Student: The target is NADH dehydrogenase [ubiquinone] 1 alpha subcomplex assembly factor 3, from leotiomyceta: MASESTLSALNVLADVAGPSTAIDACLPDGFQLDNGMRITDGDGCLLVDGEVFSWRPWEAGKGGGDSRGGMRAMINEKGQWDVNEEVWGVLKLVWPKPDLLILGLGASVYPISPATRRQINLLGIRIEVQDTRNAAAQFNLLATERGVQEVAAALIPVGWKPKP

The starting nanobody, numbered sequentially along its chain, is: QVQLVESGGGLVQTGDSLRLSCAASGRTFSLPTTGWFRQAPGKERELVAAIISPIYIIYYADFAKGRFTISRDNAKNMLYLRMSSLKPEDTAVYYCAARTRLLLAFAESYFDYWGQGTQVTVSS

Modelled complex:
Amino acid sequence: MASESTLSALNVLADVAGPSTAIDACLPDGFQLDNGMRITDGDGCLLVDGEVFSWRPWEAGKGGGDSRGGMRAMINEKGQWDVNEEVWGVLKLVWPKPDLLILGLGASVYPISPATRRQINLLGIRIEVQDTRNAAAQFNLLATERGVQEVAAALIPVGWKPKP
Amino acid sequence: QVQLVESGGGLVQTGDSLRLSCAASGRTFSLPTTGWFRQAPGKERELVAAIISPIYIIYYADFAKGRFTISRDNAKNMLYLRMSSLKPEDTAVYYCAARTRLLLAFAESYFDYWGQGTQVTVSS
Repeated sequence: MASESTLSALNVLADVAGPSTAIDACLPDGFQLDNGMRITDGDGCLLVDGEVFSWRPWEAGKGGGDSRGGMRAMINEKGQWDVNEEVWGVLKLVWPKPDLLILGLGASVYPISPATRRQINLLGIRIEVQDTRNAAAQFNLLATERGVQEVAAALIPVGWKPKP
Repeated sequence: QVQLVESGGGLVQTGDSLRLSCAASGRTFSLPTTGWFRQAPGKERELVAAIISPIYIIYYADFAKGRFTISRDNAKNMLYLRMSSLKPEDTAVYYCAARTRLLLAFAESYFDYWGQGTQVTVSS
């Protein structure tokens, strides 16, 4: 059995024949993808190397565990989008890493915390921060032009509301 | 020592919904990756869905996307699989599985703990 290549030995992503997984619709509570998948219940979406994962970054914060109703822990006291570094685990585990992560933060753009930006930059990945609709459109374009191994997306549904 | 026990299988009709449950015991053990596999007669066991709790993602096999939902109740130490829009090809023995290692890999050989399985049969 392979060690460093535990990801390589079984790597579900290594057998992907570059399928075009495009985002058909950004929904208030999730996403519709062109492969027929629908992400629901307020879940986010990670698109990496042609695969799609339901993503729940809010569960890493205190009081997390409820994936419905818009998680409030993702905005810090300075109004910045801020997450625990563990939420980037797929990006830490894949090889090769994408060159670019397109981050969609809901209906509008929020500034991201310096800590969150550093988390991605330390993986050697450039980050583009946008609202989710624009992020999805950019991902669809760039994944088609460059291939699904070069660009990833991490998207929050457009109905997500920051903590009051 | 972790023990996994599935329940909720049975005979249903095409288009029905069904919820499978998996009770985990041995409360001193961590189960960072938990999931469901299925095995149809004459076929190898294949992943249905998995939760990798430490990295906050859920992964679904292609046939499960949009139809099946995996969830976990940490307070009760329960794992669930809600299956909707069932088809005859979903007929299989469904197994709950778990492991303690953090891997982005889903072959059955990477799972250490297994239940005995519960039969799901979907009639036309």

Tutor: All structures and binding changes here are computed predictions, with nothing measured in the lab.

Student: The first trial is Leu104Phe/Ala105Leu, in the nanobody's CDR3. Leu104 rests on the target's helical Val90 and Leu93, and Ala105 grazes its Leu10. What happens?

Tutor: The modelled interaction gets much weaker, so the starting design remains the parent sequence. With no reliable pose, I can only suggest that a rigid ring fits this patch less well than leucine.

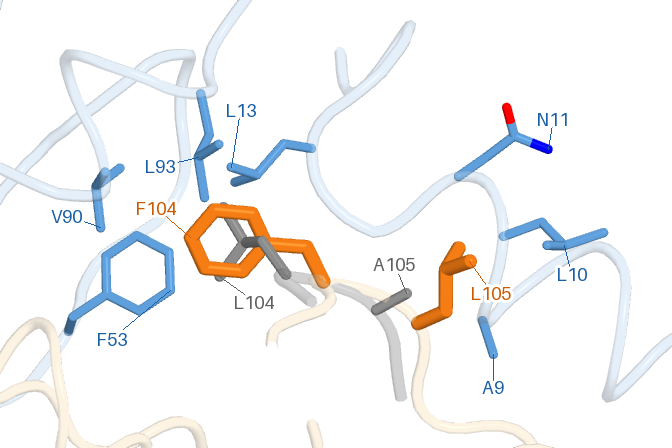
Leu104Phe/Ala105Leu near the target's Leu10, Val90 and Leu93, with old side chains gray, new ones orange and target residues blue. Only one of the repeated predictions is pictured each time, with dashes for its possible hydrogen bonds; a bond that most other predictions lack is treated as absent in the text.

Student: What about Ile58Asn/Leu103Thr? In CDR2, Ile58 makes a backbone hydrogen bond to the target's strand residue Ser54 and leans on its Arg56. Leu103 has no steady contact.

Tutor: This is predicted to improve binding and becomes the parent sequence. Asn58 keeps the backbone bond and hydrogen-bonds to Arg56, while Thr103 just brushes the target's Leu93. An amide plausibly suits the neighbouring arginine better than a hydrocarbon, though either mutation could contribute.

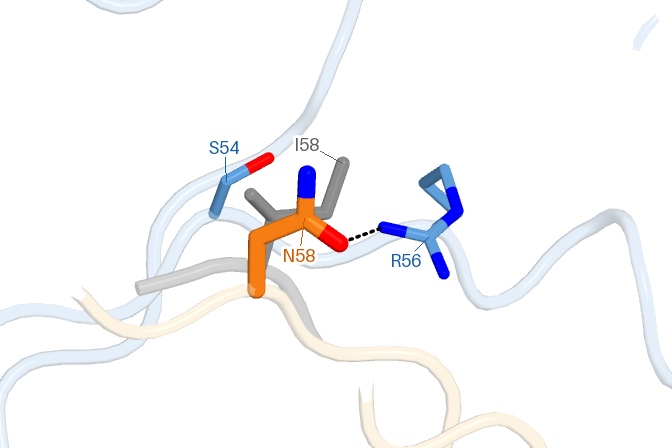
Ile58Asn beside the target's Ser54 and Arg56.

Student: Next is Arg101Glu/Ala105Leu/Ala107Gly. None of these CDR3 residues steadily touches the target in the parent sequence.

Tutor: It ranks better, and all three are carried forward. The new residues make no steady contact either, so contacts don't explain the gain. Leu105 is evidently tolerated here, which points to Phe104 as the likelier problem in the first trial.

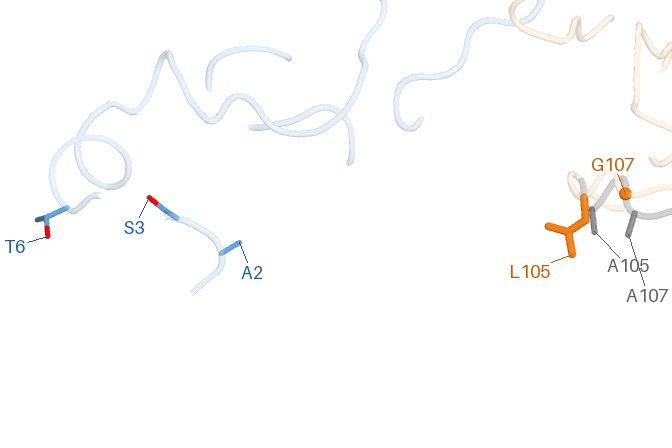
Ala105Leu/Ala107Gly with the target's Ala2, Ser3 and Thr6.

Student: And Pro54Ser/Ile57Val, in CDR2? Pro54 skims the target's Glu86, while Ile57 sits against its Phe53, Trp55 and Val90.

Tutor: We expect a stronger binder, and this is the new parent sequence. Ser54 and Val57 keep the same partners, leaving the cause unclear. Valine is still branched and hydrophobic, which suits those neighbours, and removing proline may let the loop settle more easily.

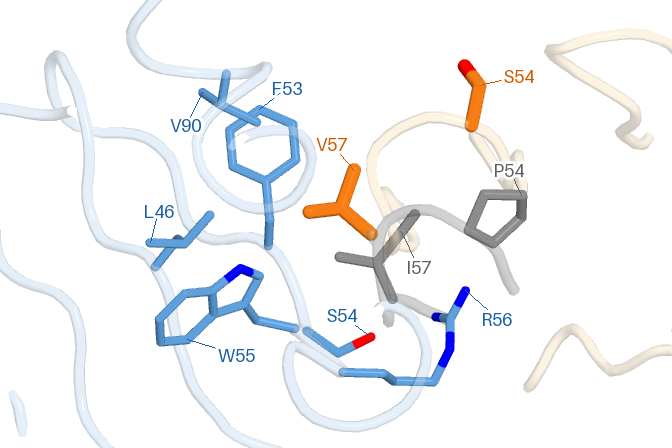
Pro54Ser/Ile57Val near the target's Phe53, Trp55 and Val90.

Student: How does Tyr56Phe/Phe106Asn fare? CDR2's Tyr56 makes a backbone hydrogen bond to the target's Arg56 and lies against its helical Glu59, Ala60, Glu86 and Val87. CDR3's Phe106 touches the target's Leu10.

Tutor: It is predicted to impair binding severely, so the parent sequence stays. Phe56 keeps tyrosine's contacts, but Asn106 loses Leu10, and the nanobody's Tyr59 loses its hydrogen bond to the target's Glu51. I suspect the lost hydrophobic contact, although the missing tyrosine hydroxyl could also matter.

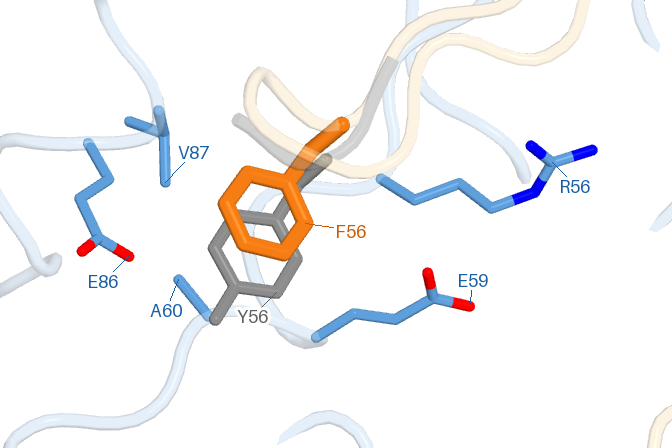
Tyr56Phe among the target's Arg56, Glu59, Ala60, Glu86 and Val87.

Student: Then Ser54Ala/Tyr56Gly changes the serine that skims the target's Glu86, along with that same tyrosine.

Tutor: It ranks worse and is dropped. Ala54 gains a backbone hydrogen bond to the target's Gly61, and Gly56 keeps the one to Arg56. However, the ring's packing disappears, as does the nanobody's Asn58 bond to Arg56. Backbone bonds apparently cannot make up for those losses.

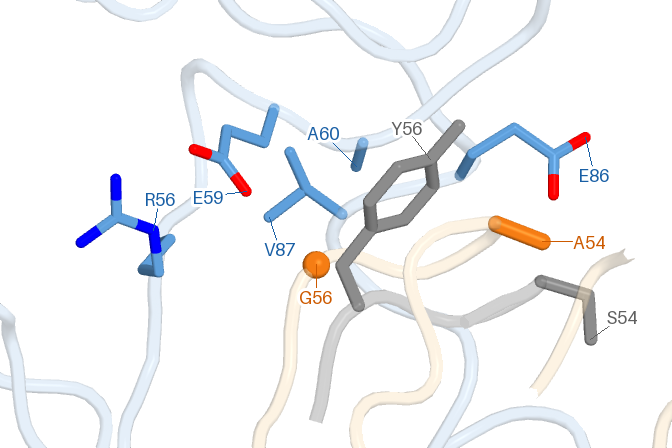
Ser54Ala/Tyr56Gly near the target's Arg56, Glu59, Ala60, Glu86 and Val87.

Student: What of Leu104Arg/Leu105Lys? In the parent sequence, Leu104 nestles among the target's Leu13, Val90, Leu93 and Val94, and Leu105 lightly touches its Leu10.

Tutor: The modelled interaction becomes far weaker, and both leucines stay. The nanobody shifts, with Arg104 retaining only Leu93 and Lys105 making no steady contact. Charged groups are costly to bury among hydrocarbon side chains, which probably drives the shift.

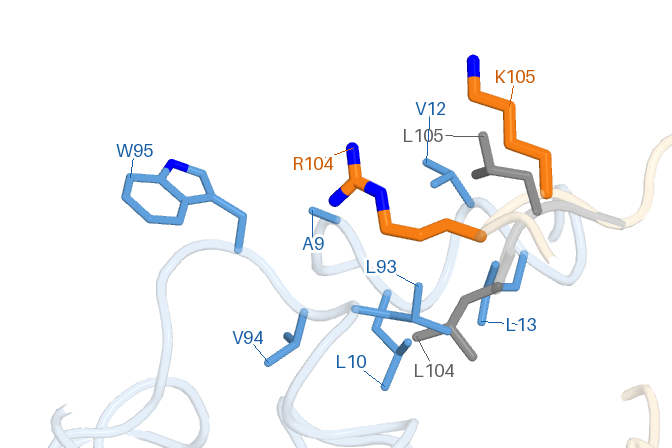
Leu104Arg/Leu105Lys near the target's Leu10, Leu13, Leu93 and Val94.

Student: Now Ile55Asn/Val57Arg, in CDR2. Ile55 covers the target's Gly89 and Val90, and Val57 meets its Phe53, Trp55 and Val90.

Tutor: This is expected to be a much weaker binder and isn't kept. No dependable pose emerges. Both sites are nonpolar, so an amide and a long charged side chain probably suit them poorly, but their effects can't be separated.

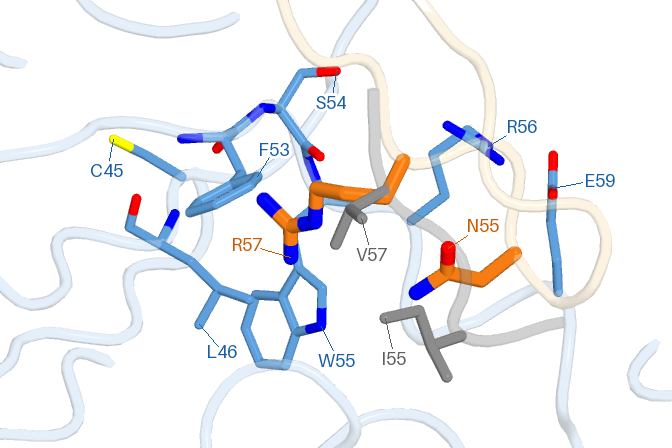
Ile55Asn/Val57Arg laid onto the parent sequence's pose, near the target's Phe53, Ser54 and Trp55.

Student: What happens with Tyr56Val/Leu104Trp/Leu105Phe? It replaces the tyrosine beside the target's Glu59 and Val87, the leucine in the Val90 patch and the leucine grazing Leu10.

Tutor: It ranks far worse, leaving the parent sequence unchanged. The pose is too uncertain to read contacts from. Valine may underfill the tyrosine's site while tryptophan crowds the leucine's, so hydrophobic character alone seems insufficient.

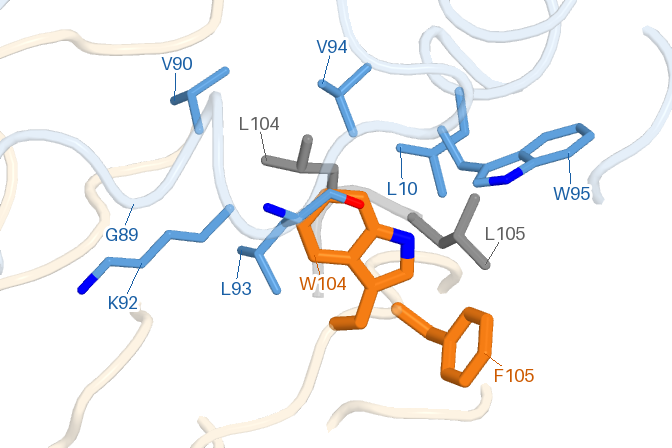
Tyr56Val/Leu104Trp/Leu105Phe laid onto the parent sequence's pose, showing the CDR3 mutations near the target's Leu10, Val90, Leu93 and Val94.

Student: And Tyr56Asn/Leu102Tyr? Alongside that same CDR2 tyrosine, it changes CDR3's Leu102, which rests on the target's Leu93.

Tutor: The pair is predicted to impair binding greatly and is set aside. Again there is no trustworthy pose. Asparagine lacks the ring's broad packing surface, and Tyr102 may be too bulky beside Leu93, but either could be responsible.

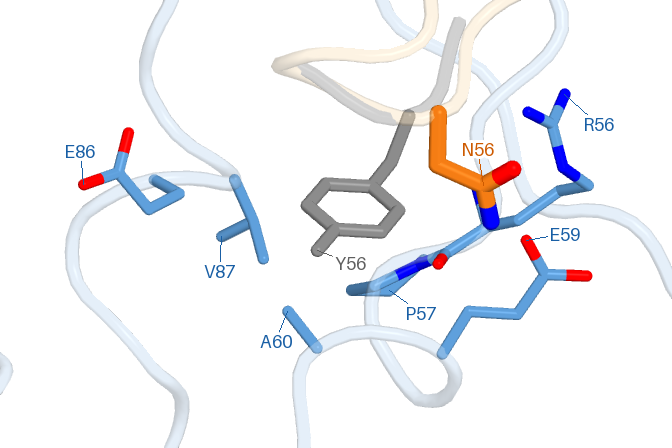
Tyr56Asn laid onto the parent sequence's pose, among the target's Arg56, Glu59, Ala60, Glu86 and Val87.

Student: Tyr56Gly/Tyr59Leu replaces both CDR2 tyrosines. Tyr59 lies against the target's strand residues Glu51 and Phe53, hydrogen-bonding to the glutamate.

Tutor: The modelled interaction gets much weaker, so both tyrosines stay. Gly56 keeps only its backbone bond, and Leu59 still touches Glu51 and Phe53 but cannot make the hydrogen bond. Elsewhere, the nanobody's Val57 loses Trp55, Asn58 its bond to Arg56, and Leu104 its contact with Val90. The drop exceeds that of Ser54Ala/Tyr56Gly, suggesting that Tyr59 matters, although position 54 also differs.

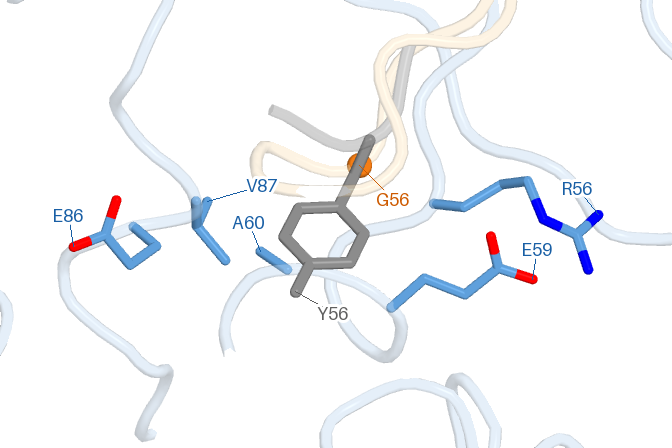
Tyr56Gly near the target's Arg56, Glu59, Ala60, Glu86 and Val87.

Student: How about Val57Ala/Leu104Thr? Both original residues touch the target's Val90, with Val57 also reaching Phe53 and Trp55, and Leu104 reaching Leu13, Leu93 and Val94.

Tutor: We expect a far weaker binder, and it is discarded. The pose moves, leaving Ala57 with only Phe53 and Thr104 against the target's Thr6. These shorter side chains probably cannot fill the hydrophobic surface around Val90.

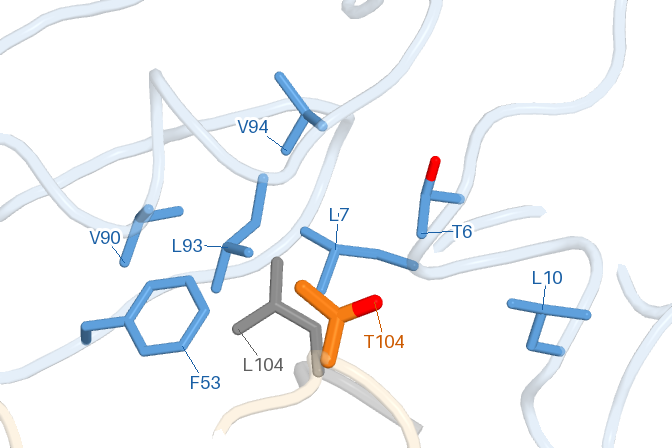
Leu104Thr near the target's Thr6, Val90, Leu93 and Val94.

Student: Next comes Asn58Ser/Phe106Val. Asn58 hydrogen-bonds to the target's Ser54 and Arg56, and Phe106 contacts its Leu10.

Tutor: That ranks worse than the parent sequence, which stands. Ser58 keeps the backbone bond to Ser54 but loses Arg56, and Val106 has no steady contact. Both may be too short. As with Tyr56Phe/Phe106Asn, the nanobody's Tyr59 loses its bond to Glu51, hinting that Phe106 helps hold the overall orientation.

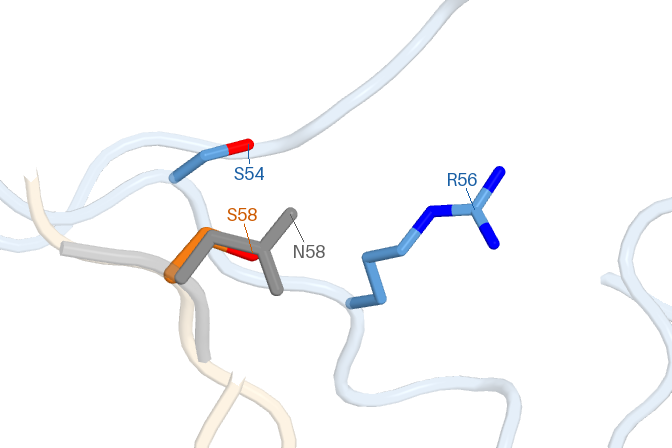
Asn58Ser beside the target's Ser54 and Arg56.

Student: What about Ile55Val/Tyr56Leu? Ile55 spans the target's Gly89 and Val90, next to Tyr56 on Glu59, Ala60, Glu86 and Val87.

Tutor: It is predicted to impair binding and isn't carried forward. Leu56 keeps the tyrosine's partners, but both Val55 and the nanobody's Leu104 lose Val90. Thinner packing there may explain the decline, or leucine may be an imperfect substitute for the ring.

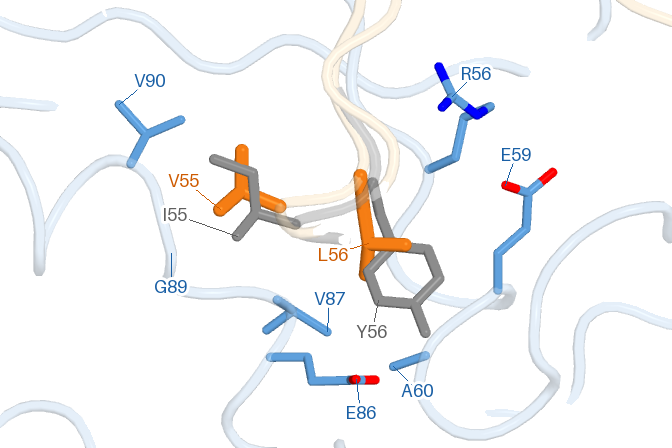
Ile55Val/Tyr56Leu near the target's Glu59, Ala60, Glu86, Val87, Gly89 and Val90.

Student: And Tyr56Arg/Glu108Gln? Tyr56 has the target's Glu59 and Glu86 among its neighbours, while CDR3's Glu108 has no steady contact.

Tutor: It ranks far worse and is dropped, with no credible pose to inspect. Nearby glutamates might seem to invite arginine, but the site also includes Ala60, Val87 and the target's own Arg56, so it may prefer a neutral ring. Gln108 could contribute too.

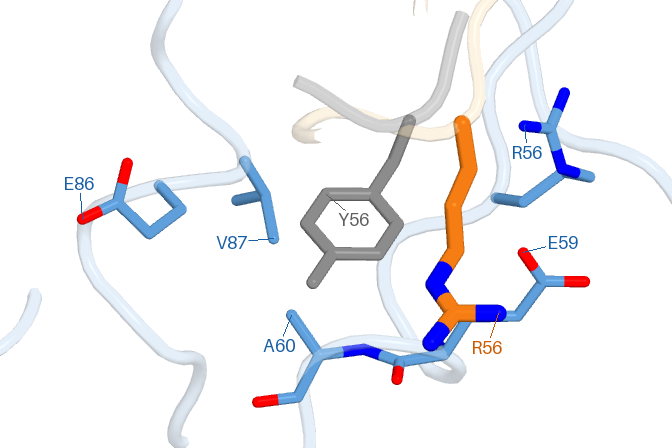
Tyr56Arg laid onto the parent sequence's pose, among the target's Arg56, Glu59, Ala60, Glu86 and Val87.

Student: Which design is best overall?

Tutor: The one from the fourth trial, carrying Pro54Ser/Ile57Val/Ile58Asn/Arg101Glu/Leu103Thr/Ala105Leu/Ala107Gly. It ranks far better than the start and has a confidently predicted interface: QVQLVESGGGLVQTGDSLRLSCAASGRTFSLPTTGWFRQAPGKERELVAAIISSIYVNYYADFAKGRFTISRDNAKNMLYLRMSSLKPEDTAVYYCAARTELTLLFGESYFDYWGQGTQVTVSS

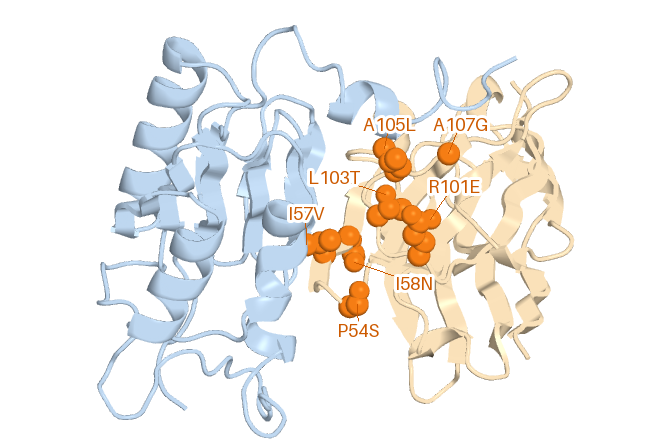
The final complex, with the target pale blue, the nanobody pale orange and side chains that differ from the start as orange spheres.

Student: So what does this target want from a binder?

Tutor: The predictions favor a CDR2 that makes backbone hydrogen bonds to the target's Ser54 and Arg56 through positions 56 and 58. They favor tyrosine at 56 for broad packing, asparagine at 58 to bond with Arg56, and tyrosine at 59 to bond with Glu51. In the framework, Lys65 forms a salt bridge to Glu51 and joins Tyr60 on the target's Met37, while Glu44 hydrogen-bonds to its Ser3, though no trial tests these.

The target's hydrophobic surface around Phe53, Val90 and Leu93 appears to want medium-sized aliphatic side chains, supplied by the nanobody's Ile55, Val57, Leu102 and Leu104, with Phe106 reaching the target's Leu10. Since the mutations come in groups, single-position preferences remain inferences. The predictions argue against charged or polar residues at 55, 57 and 104, large rings or short side chains at 104, shrinking 57 to alanine, and giving up Tyr56, Tyr59 or Phe106.